Q: What is the target, and where is its site?

A: It is a glutaredoxin domain-containing protein. The site takes in the region around its Cys-Pro-Trp-Cys motif, with neighbouring loops and helices. All structures and binding effects described here are computed, not measured.

Q: The target sequence is: MKVEMYTLSTCPWCNKTKEFFKEKNIDFNYIDYDLADDEEKKRIIADMRQSAGQTSFPFVKIDDEVVVGYDIDKYEELIAKAS

The starting antibody Fv is: VH: EVKLEESGGGLVQPGGSMKLSCAASGFDISLYAMDWVRQSPEKGLEWVAEIMDKGYGYAIHYAESVKGRFTVSRDDSKSSVYLQMNSLRAEDTGIYYCSGNDGYYWGQGTLVTVSA VL: QVVLTQSPGIMSASPGEKVTITCSASSSVSYMYWFQQKPGTSPKLWIYSTSNLASGVPARFRGSGSGTSYSLTISRMEAEDAATYYCQQFDDNTWTFGGGTKLEIK

In silico complex, binder last:
Amino acid sequence: MKVEMYTLSTCPWCNKTKEFFKEKNIDFNYIDYDLADDEEKKRIIADMRQSAGQTSFPFVKIDDEVVVGYDIDKYEELIAKAS
Amino acid sequence: EVKLEESGGGLVQPGGSMKLSCAASGFDISLYAMDWVRQSPEKGLEWVAEIMDKGYGYAIHYAESVKGRFTVSRDDSKSSVYLQMNSLRAEDTGIYYCSGNDGYYWGQGTLVTVSA
Amino acid sequence: QVVLTQSPGIMSASPGEKVTITCSASSSVSYMYWFQQKPGTSPKLWIYSTSNLASGVPARFRGSGSGTSYSLTISRMEAEDAATYYCQQFDDNTWTFGGGTKLEIK
């Protein structure tokens, strides 16, 4: 199972999302949008719009599925599917 | 360059009303929760209100001390956040800051003085 | 509602001295944030998510802690570090600040 996310470095919902995956012992990668350079920022926004039509954080990809925002129930649903 | 600029502060009598504005430039506020934080010598920094971004349905939260008296709003097309303050009290006196990205961005503040 | 208590309220340190400022939470919190404020200016994010230095923050600063006990440490005090430091945490829907620690240079 591959978990990747776009986050903001100081966002509390982003931190809660990271903590959720840590508590489940699920490895994840993330990019802090607010710390990225201009080209990376453009790429991230384009990806968010193309894949979900939204630019809100946290932006979570679990395999090929996208969850926009902090949504524990949706994360658990997708984790159960991947298992 | 990133800038948040608060305006609309001044002197007001107890029971009065005042509207604060926060204008953003150099970043896209539509991506962030936006907050109002105030500061006084007696209480230090005190969070006042938050309006979330579109992904959270623009959900609004207030500190208990201002609930029912203050209204936060945003207009992402104008890159602006507002705080309507009604039924003002002496204890509402302070410097009011606009903050974005959960404290990553701050304006310089606008002074609100509630005094008879 | 979590209450954050900072200690000490005010302190002085000589150049080169190690400084430790503490922030105690009334119940367990997952992350602590620290802000620096100098007179006449707005707060600046200094340390985020407990231990990460904000952009431009000197490497002599360190954040640490977990649960109910958090600290900001300066390994070697410099004159420019004189400021008020606030700890802050996020509840589900609110922000909570500590009362601040005023750090003065001797």

With each chain numbered sequentially, not by an antibody scheme, how does this design sit on the target?

A: The prediction cannot place it with confidence. It serves as the current lead, and each new design is built on and compared with whichever design leads at the time.

Q: What does VH Y56→N do, in CDR-H2?

A: The predicted effect is positive. Where the tyrosine design has no reliable placement, the asparagine hydrogen bonds to target S56 and the backbone of target F57. A small, neutral amide plausibly suits the polar groups of this loop. This design becomes the current lead.

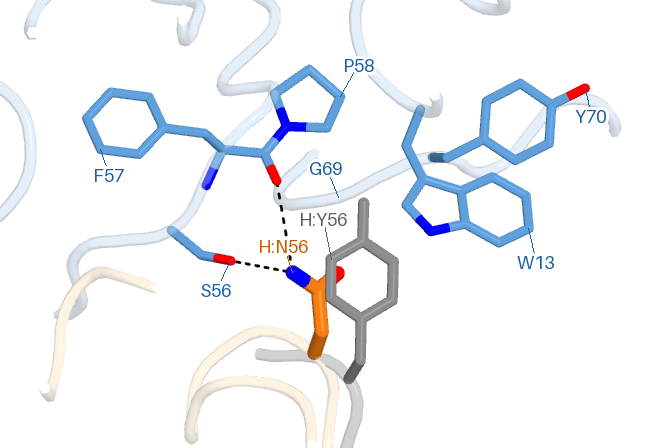
VH Y56→N near target S56 and F57, with the old side chain in gray, the new one in orange and target residues in blue. The close-ups each come from a single predicted structure, whose polar contacts are dashed; the description keeps to bonds found in a majority of the models.

Q: And its neighbour, VH G55→S?

A: That design is predicted to bind far worse. The glycine only grazes target Q54, S56 and V68, yet with serine the binding mode becomes uncertain. The loop may need a backbone shape that glycine allows, or lack room for a side chain.

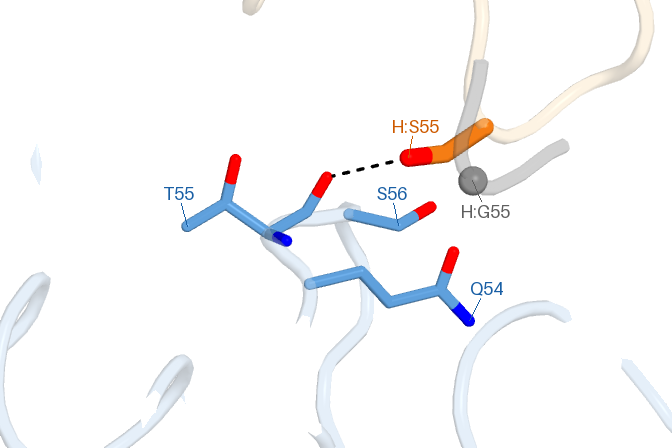
VH G55→S beside target Q54, T55 and S56.

Q: What about VL F90→M, in CDR-L3?

A: The predicted effect is strongly negative. The phenylalanine rests against target P12, and the methionine design has no dependable placement. Aromatic faces stack well on proline rings, which a flexible chain probably cannot imitate.

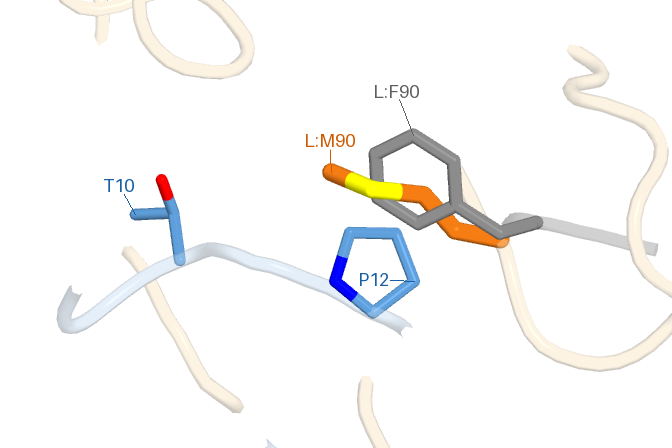
VL F90→M with target T10 and P12.

Q: How does VH N101→P fare, in CDR-H3?

A: It is predicted to bind worse. The asparagine lies against target L8, and its backbone hydrogen bonds to target T10. With proline, no clear arrangement emerges. Proline restricts the backbone and lacks an amide hydrogen, and either could disturb that bond.

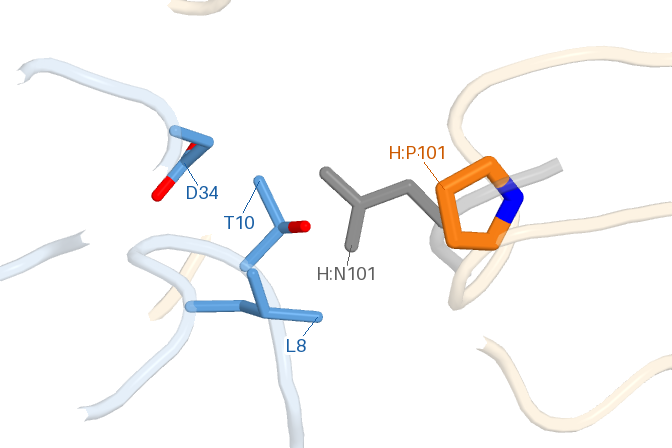
VH N101→P with target L8, T10 and D34.

Q: What happens with VL D92→Y, in CDR-L3?

A: Predicted binding is much worse. The aspartate forms a salt bridge with target K16, whereas the tyrosine design cannot be placed reliably. Losing the negative charge opposite the lysine is a likely cause, though the added bulk may also matter.

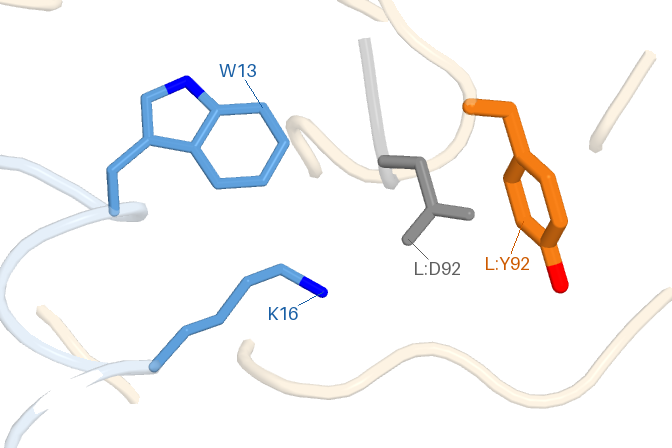
VL D92→Y near target W13 and K16.

Q: And VL Y31→G, in CDR-L1?

A: The predicted effect is negative, by a wide margin. The tyrosine lies across target N15 and E19 on a helix, and the glycine design has no settled position. Removing the side chain presumably leaves that surface uncovered and loosens the loop.

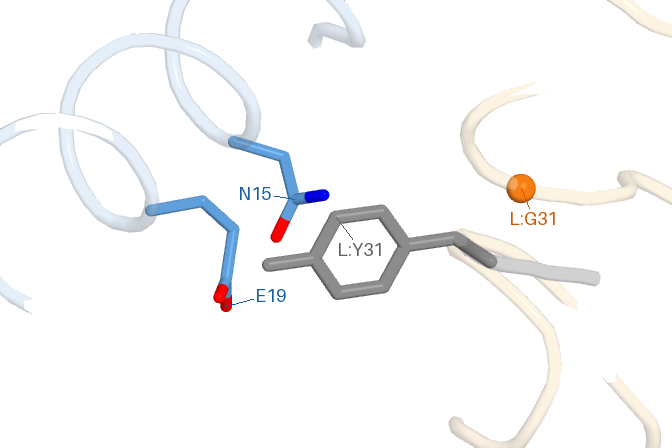
VL Y31→G with target N15 and E19.

Q: What does VH N56→E do?

A: It is predicted to bind far worse. The asparagine hydrogen bonds to target S56 and the F57 backbone, but glutamate leaves the complex unresolved. A carboxylate can accept hydrogen bonds but not donate them, and its charge may be unwelcome against this loop.

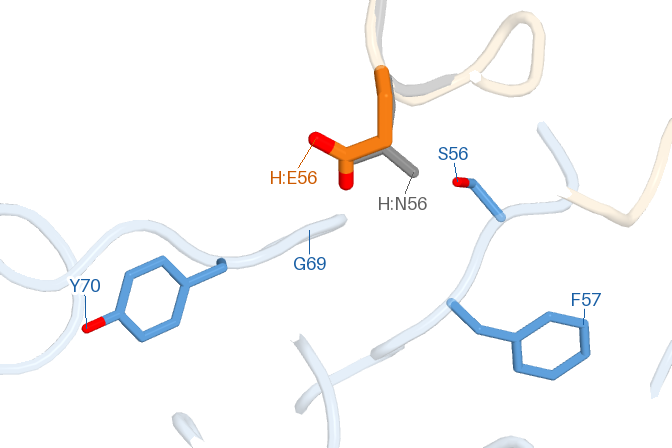
VH N56→E near target S56, F57, G69 and Y70.

Q: How about VL F90→L?

A: The predicted effect is strongly negative. The phenylalanine's contact with target P12 gives way to an uncertain binding mode. With both leucine and methionine faring poorly, a flat ring seems to matter more than hydrophobicity alone.

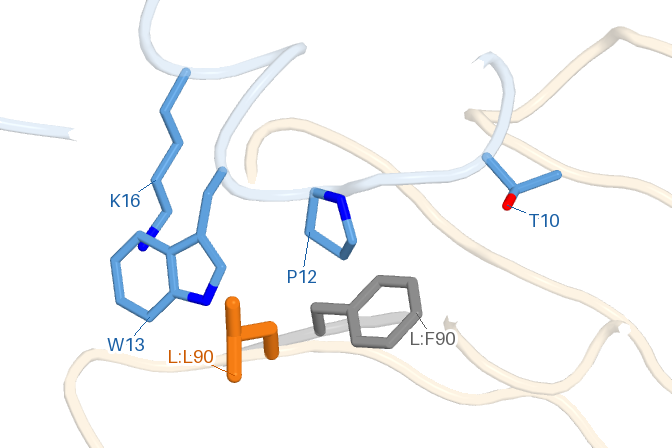
VL F90→L with target P12, W13 and K16.

Q: What follows from VH Y32→S, in CDR-H1?

A: The design is predicted to bind much worse. The tyrosine leans on target L8, and with serine the antibody has no trustworthy placement. Serine is probably too small and polar to cover the leucine.

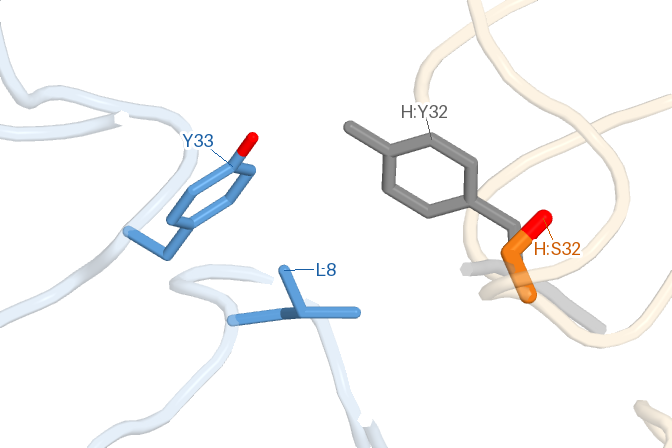
VH Y32→S, laid onto the earlier design's pose, with target L8 and Y33.

Q: And VH D102→S, in CDR-H3?

A: The predicted effect is heavily negative. The aspartate sits against target C11 and P12, while the serine design cannot be positioned with confidence. The shorter side chain may fill too little of that space.

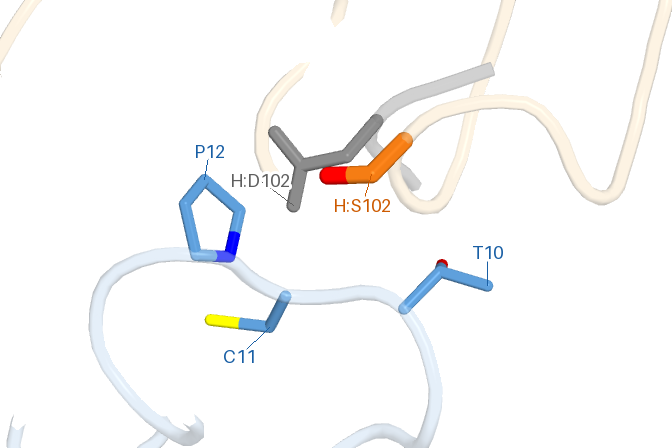
VH D102→S with target T10, C11 and P12.

Q: What about VH D102→F?

A: It is predicted to bind far better. The phenylalanine keeps the contacts with target C11 and P12 and adds T10. VH Y104 also settles against target T10 and L35, while VL Y48 leaves T10. A large nonpolar ring likely complements this patch better than a carboxylate, and the serine result suggests that removing the charge is not enough. This design becomes the current lead, carrying VH N56 and F102.

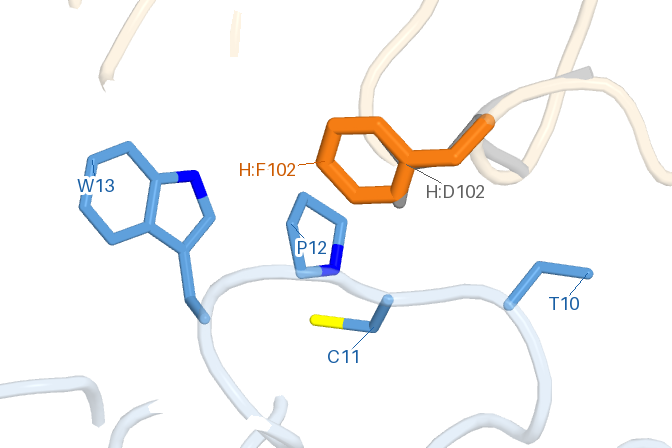
VH D102→F with target T10, C11, P12 and W13.

Q: What does VH N101→Q do?

A: The predicted effect is strongly negative. In the current lead, the asparagine touches target L8 and hydrogen bonds to T10 and D34, with a backbone bond to T10 as well. Glutamine keeps all this and adds packing against D34, and VL Y48 regains target T10. However, VH Y104 loses target L35, and VL D92 loses its salt bridge to target K16. The longer side chain may shift the wider interface.

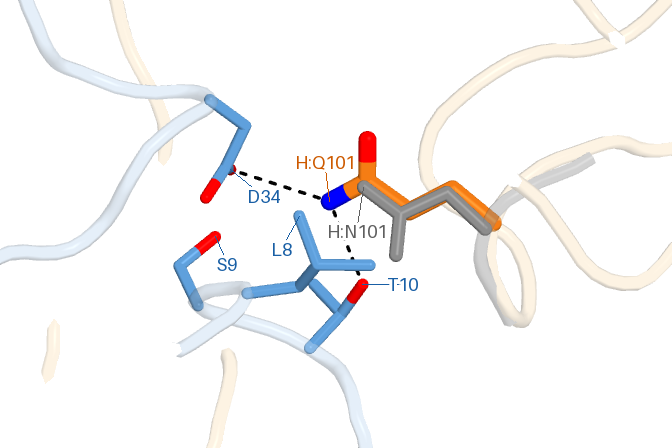
VH N101→Q with target L8, S9, T10 and D34.

Q: And VL Y33→N, in CDR-L1?

A: This design is predicted to bind worse. The tyrosine hydrogen bonds to target N15, but asparagine makes no lasting contact with the target, probably for lack of reach. VH Y104 also loses target T10, and VL Y31 loses both its packing and its hydrogen bond with target E19. The ring may therefore help hold its neighbours in place.

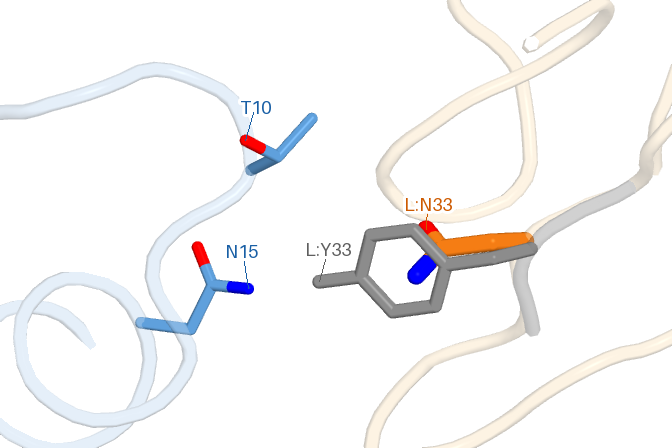
VL Y33→N with target T10 and N15.

Q: What happens with VH N56→Y, which restores the starting residue?

A: The predicted effect is positive. Tyrosine keeps the hydrogen bond to the target F57 backbone but not the one to target S56, and VL N93 loses contact with target W13. These contacts do not explain the gain. Asparagine is favored alongside VH D102 and tyrosine alongside VH F102, so the preference appears to depend on the rest of the interface. This design becomes the current lead.

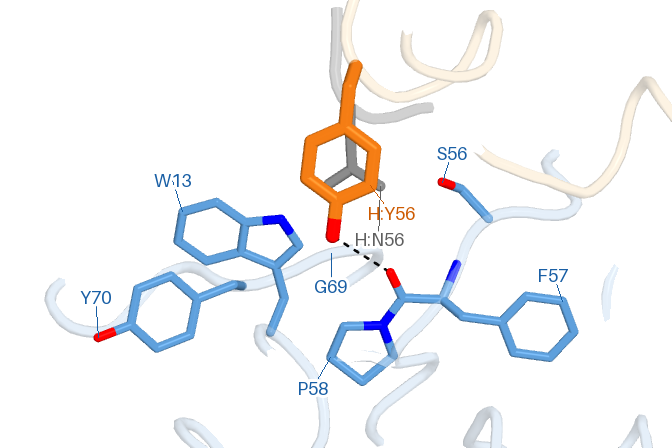
VH N56→Y near target W13, S56 and F57.

Q: How does VH N101→Q fare with VH Y56 in place?

A: It is again predicted to bind far worse. Glutamine retains the asparagine's contacts with target L8, T10 and D34 and packs against D34, while VH L31 gains target T55. But VH Y104 loses its packing on target D34 and L35 and its hydrogen bond to the D34 backbone. Both glutamine designs pull that tyrosine off L35, which suggests the extra length is hard to accommodate.

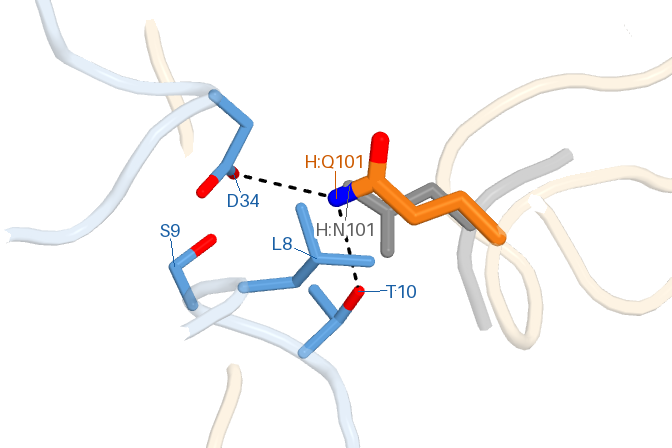
VH N101→Q beside target L8, T10 and D34.

Q: What about VH Y32→H?

A: The predicted effect is negative. Histidine touches target L8 just as tyrosine does, so the contacts offer no clear reason. Its smaller, more polar ring may cover the leucine less well.

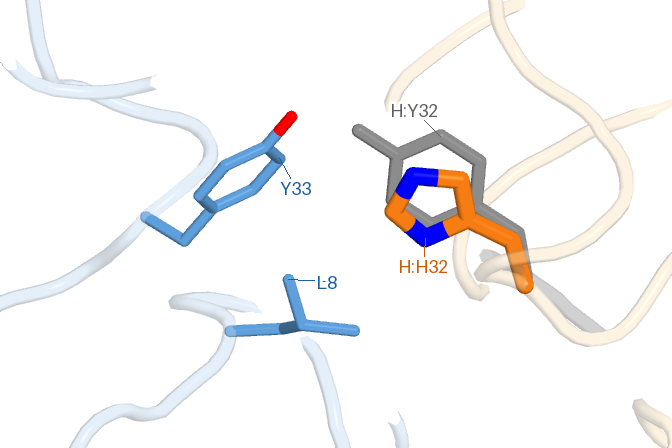
VH Y32→H with target L8 and Y33.

Q: And VH Y32→L?

A: Predicted binding is far worse. Leucine keeps the contact with target L8, and VH L31, M52 and Y56 gain contacts with target T55, W13 and F57, respectively. Yet VH Y104 loses its packing and backbone hydrogen bond with target D34. Taken with serine and histidine, this suggests that a large aromatic ring best maintains the fit, and that added contacts need not mean improvement.

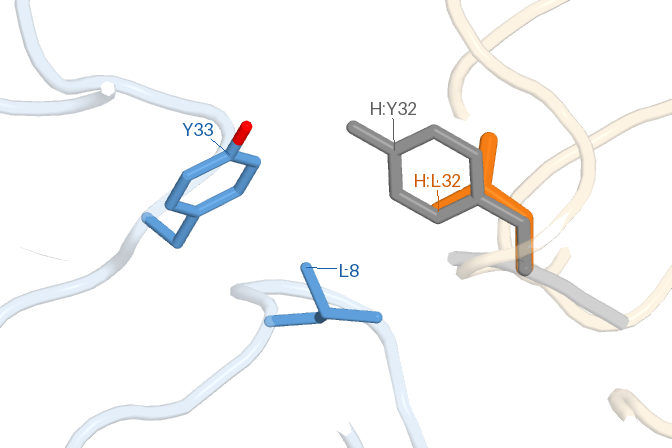
VH Y32→L with target L8 and Y33.

Q: Which design comes out best overall?

A: It is the one that differs from the start only by VH D102→F, since VH position 56 returns to tyrosine. It is predicted to bind far better than the start, with a confidently modelled interface.

Its sequence is: VH: EVKLEESGGGLVQPGGSMKLSCAASGFDISLYAMDWVRQSPEKGLEWVAEIMDKGYGYAIHYAESVKGRFTVSRDDSKSSVYLQMNSLRAEDTGIYYCSGNFGYYWGQGTLVTVSA VL: QVVLTQSPGIMSASPGEKVTITCSASSSVSYMYWFQQKPGTSPKLWIYSTSNLASGVPARFRGSGSGTSYSLTISRMEAEDAATYYCQQFDDNTWTFGGGTKLEIK

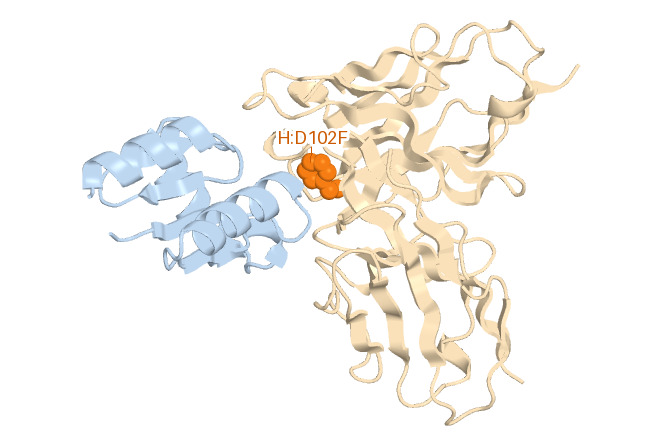
The whole final complex, with the target in pale blue, the binder in pale orange and the side chain that differs from the start as orange spheres.

Q: What does this target want from a binder?

A: The predictions favor aromatic rings around the target stretch from L8 to P12: VH F102 on T10, C11 and P12, VL F90 on P12, and VH Y32 on L8. They favor a short amide at VH 101, hydrogen bonding to target T10 and D34. Nearby, VH Y104 covers target T10, D34 and L35, though it is never mutated itself.

Along the target helix, they favor tyrosines at VL 31 and 33 for N15 and E19, and aspartate at VL 92 opposite K16. In CDR-H2, they favor glycine at VH 55 and a neutral hydrogen-bonding residue at VH 56 facing the target F57 backbone, with tyrosine preferred once VH F102 is present.

They disfavor replacing these rings with smaller or aliphatic side chains, giving up the salt bridge, and placing serine at VH 55 or 102, glutamate at VH 56, or proline or glutamine at VH 101.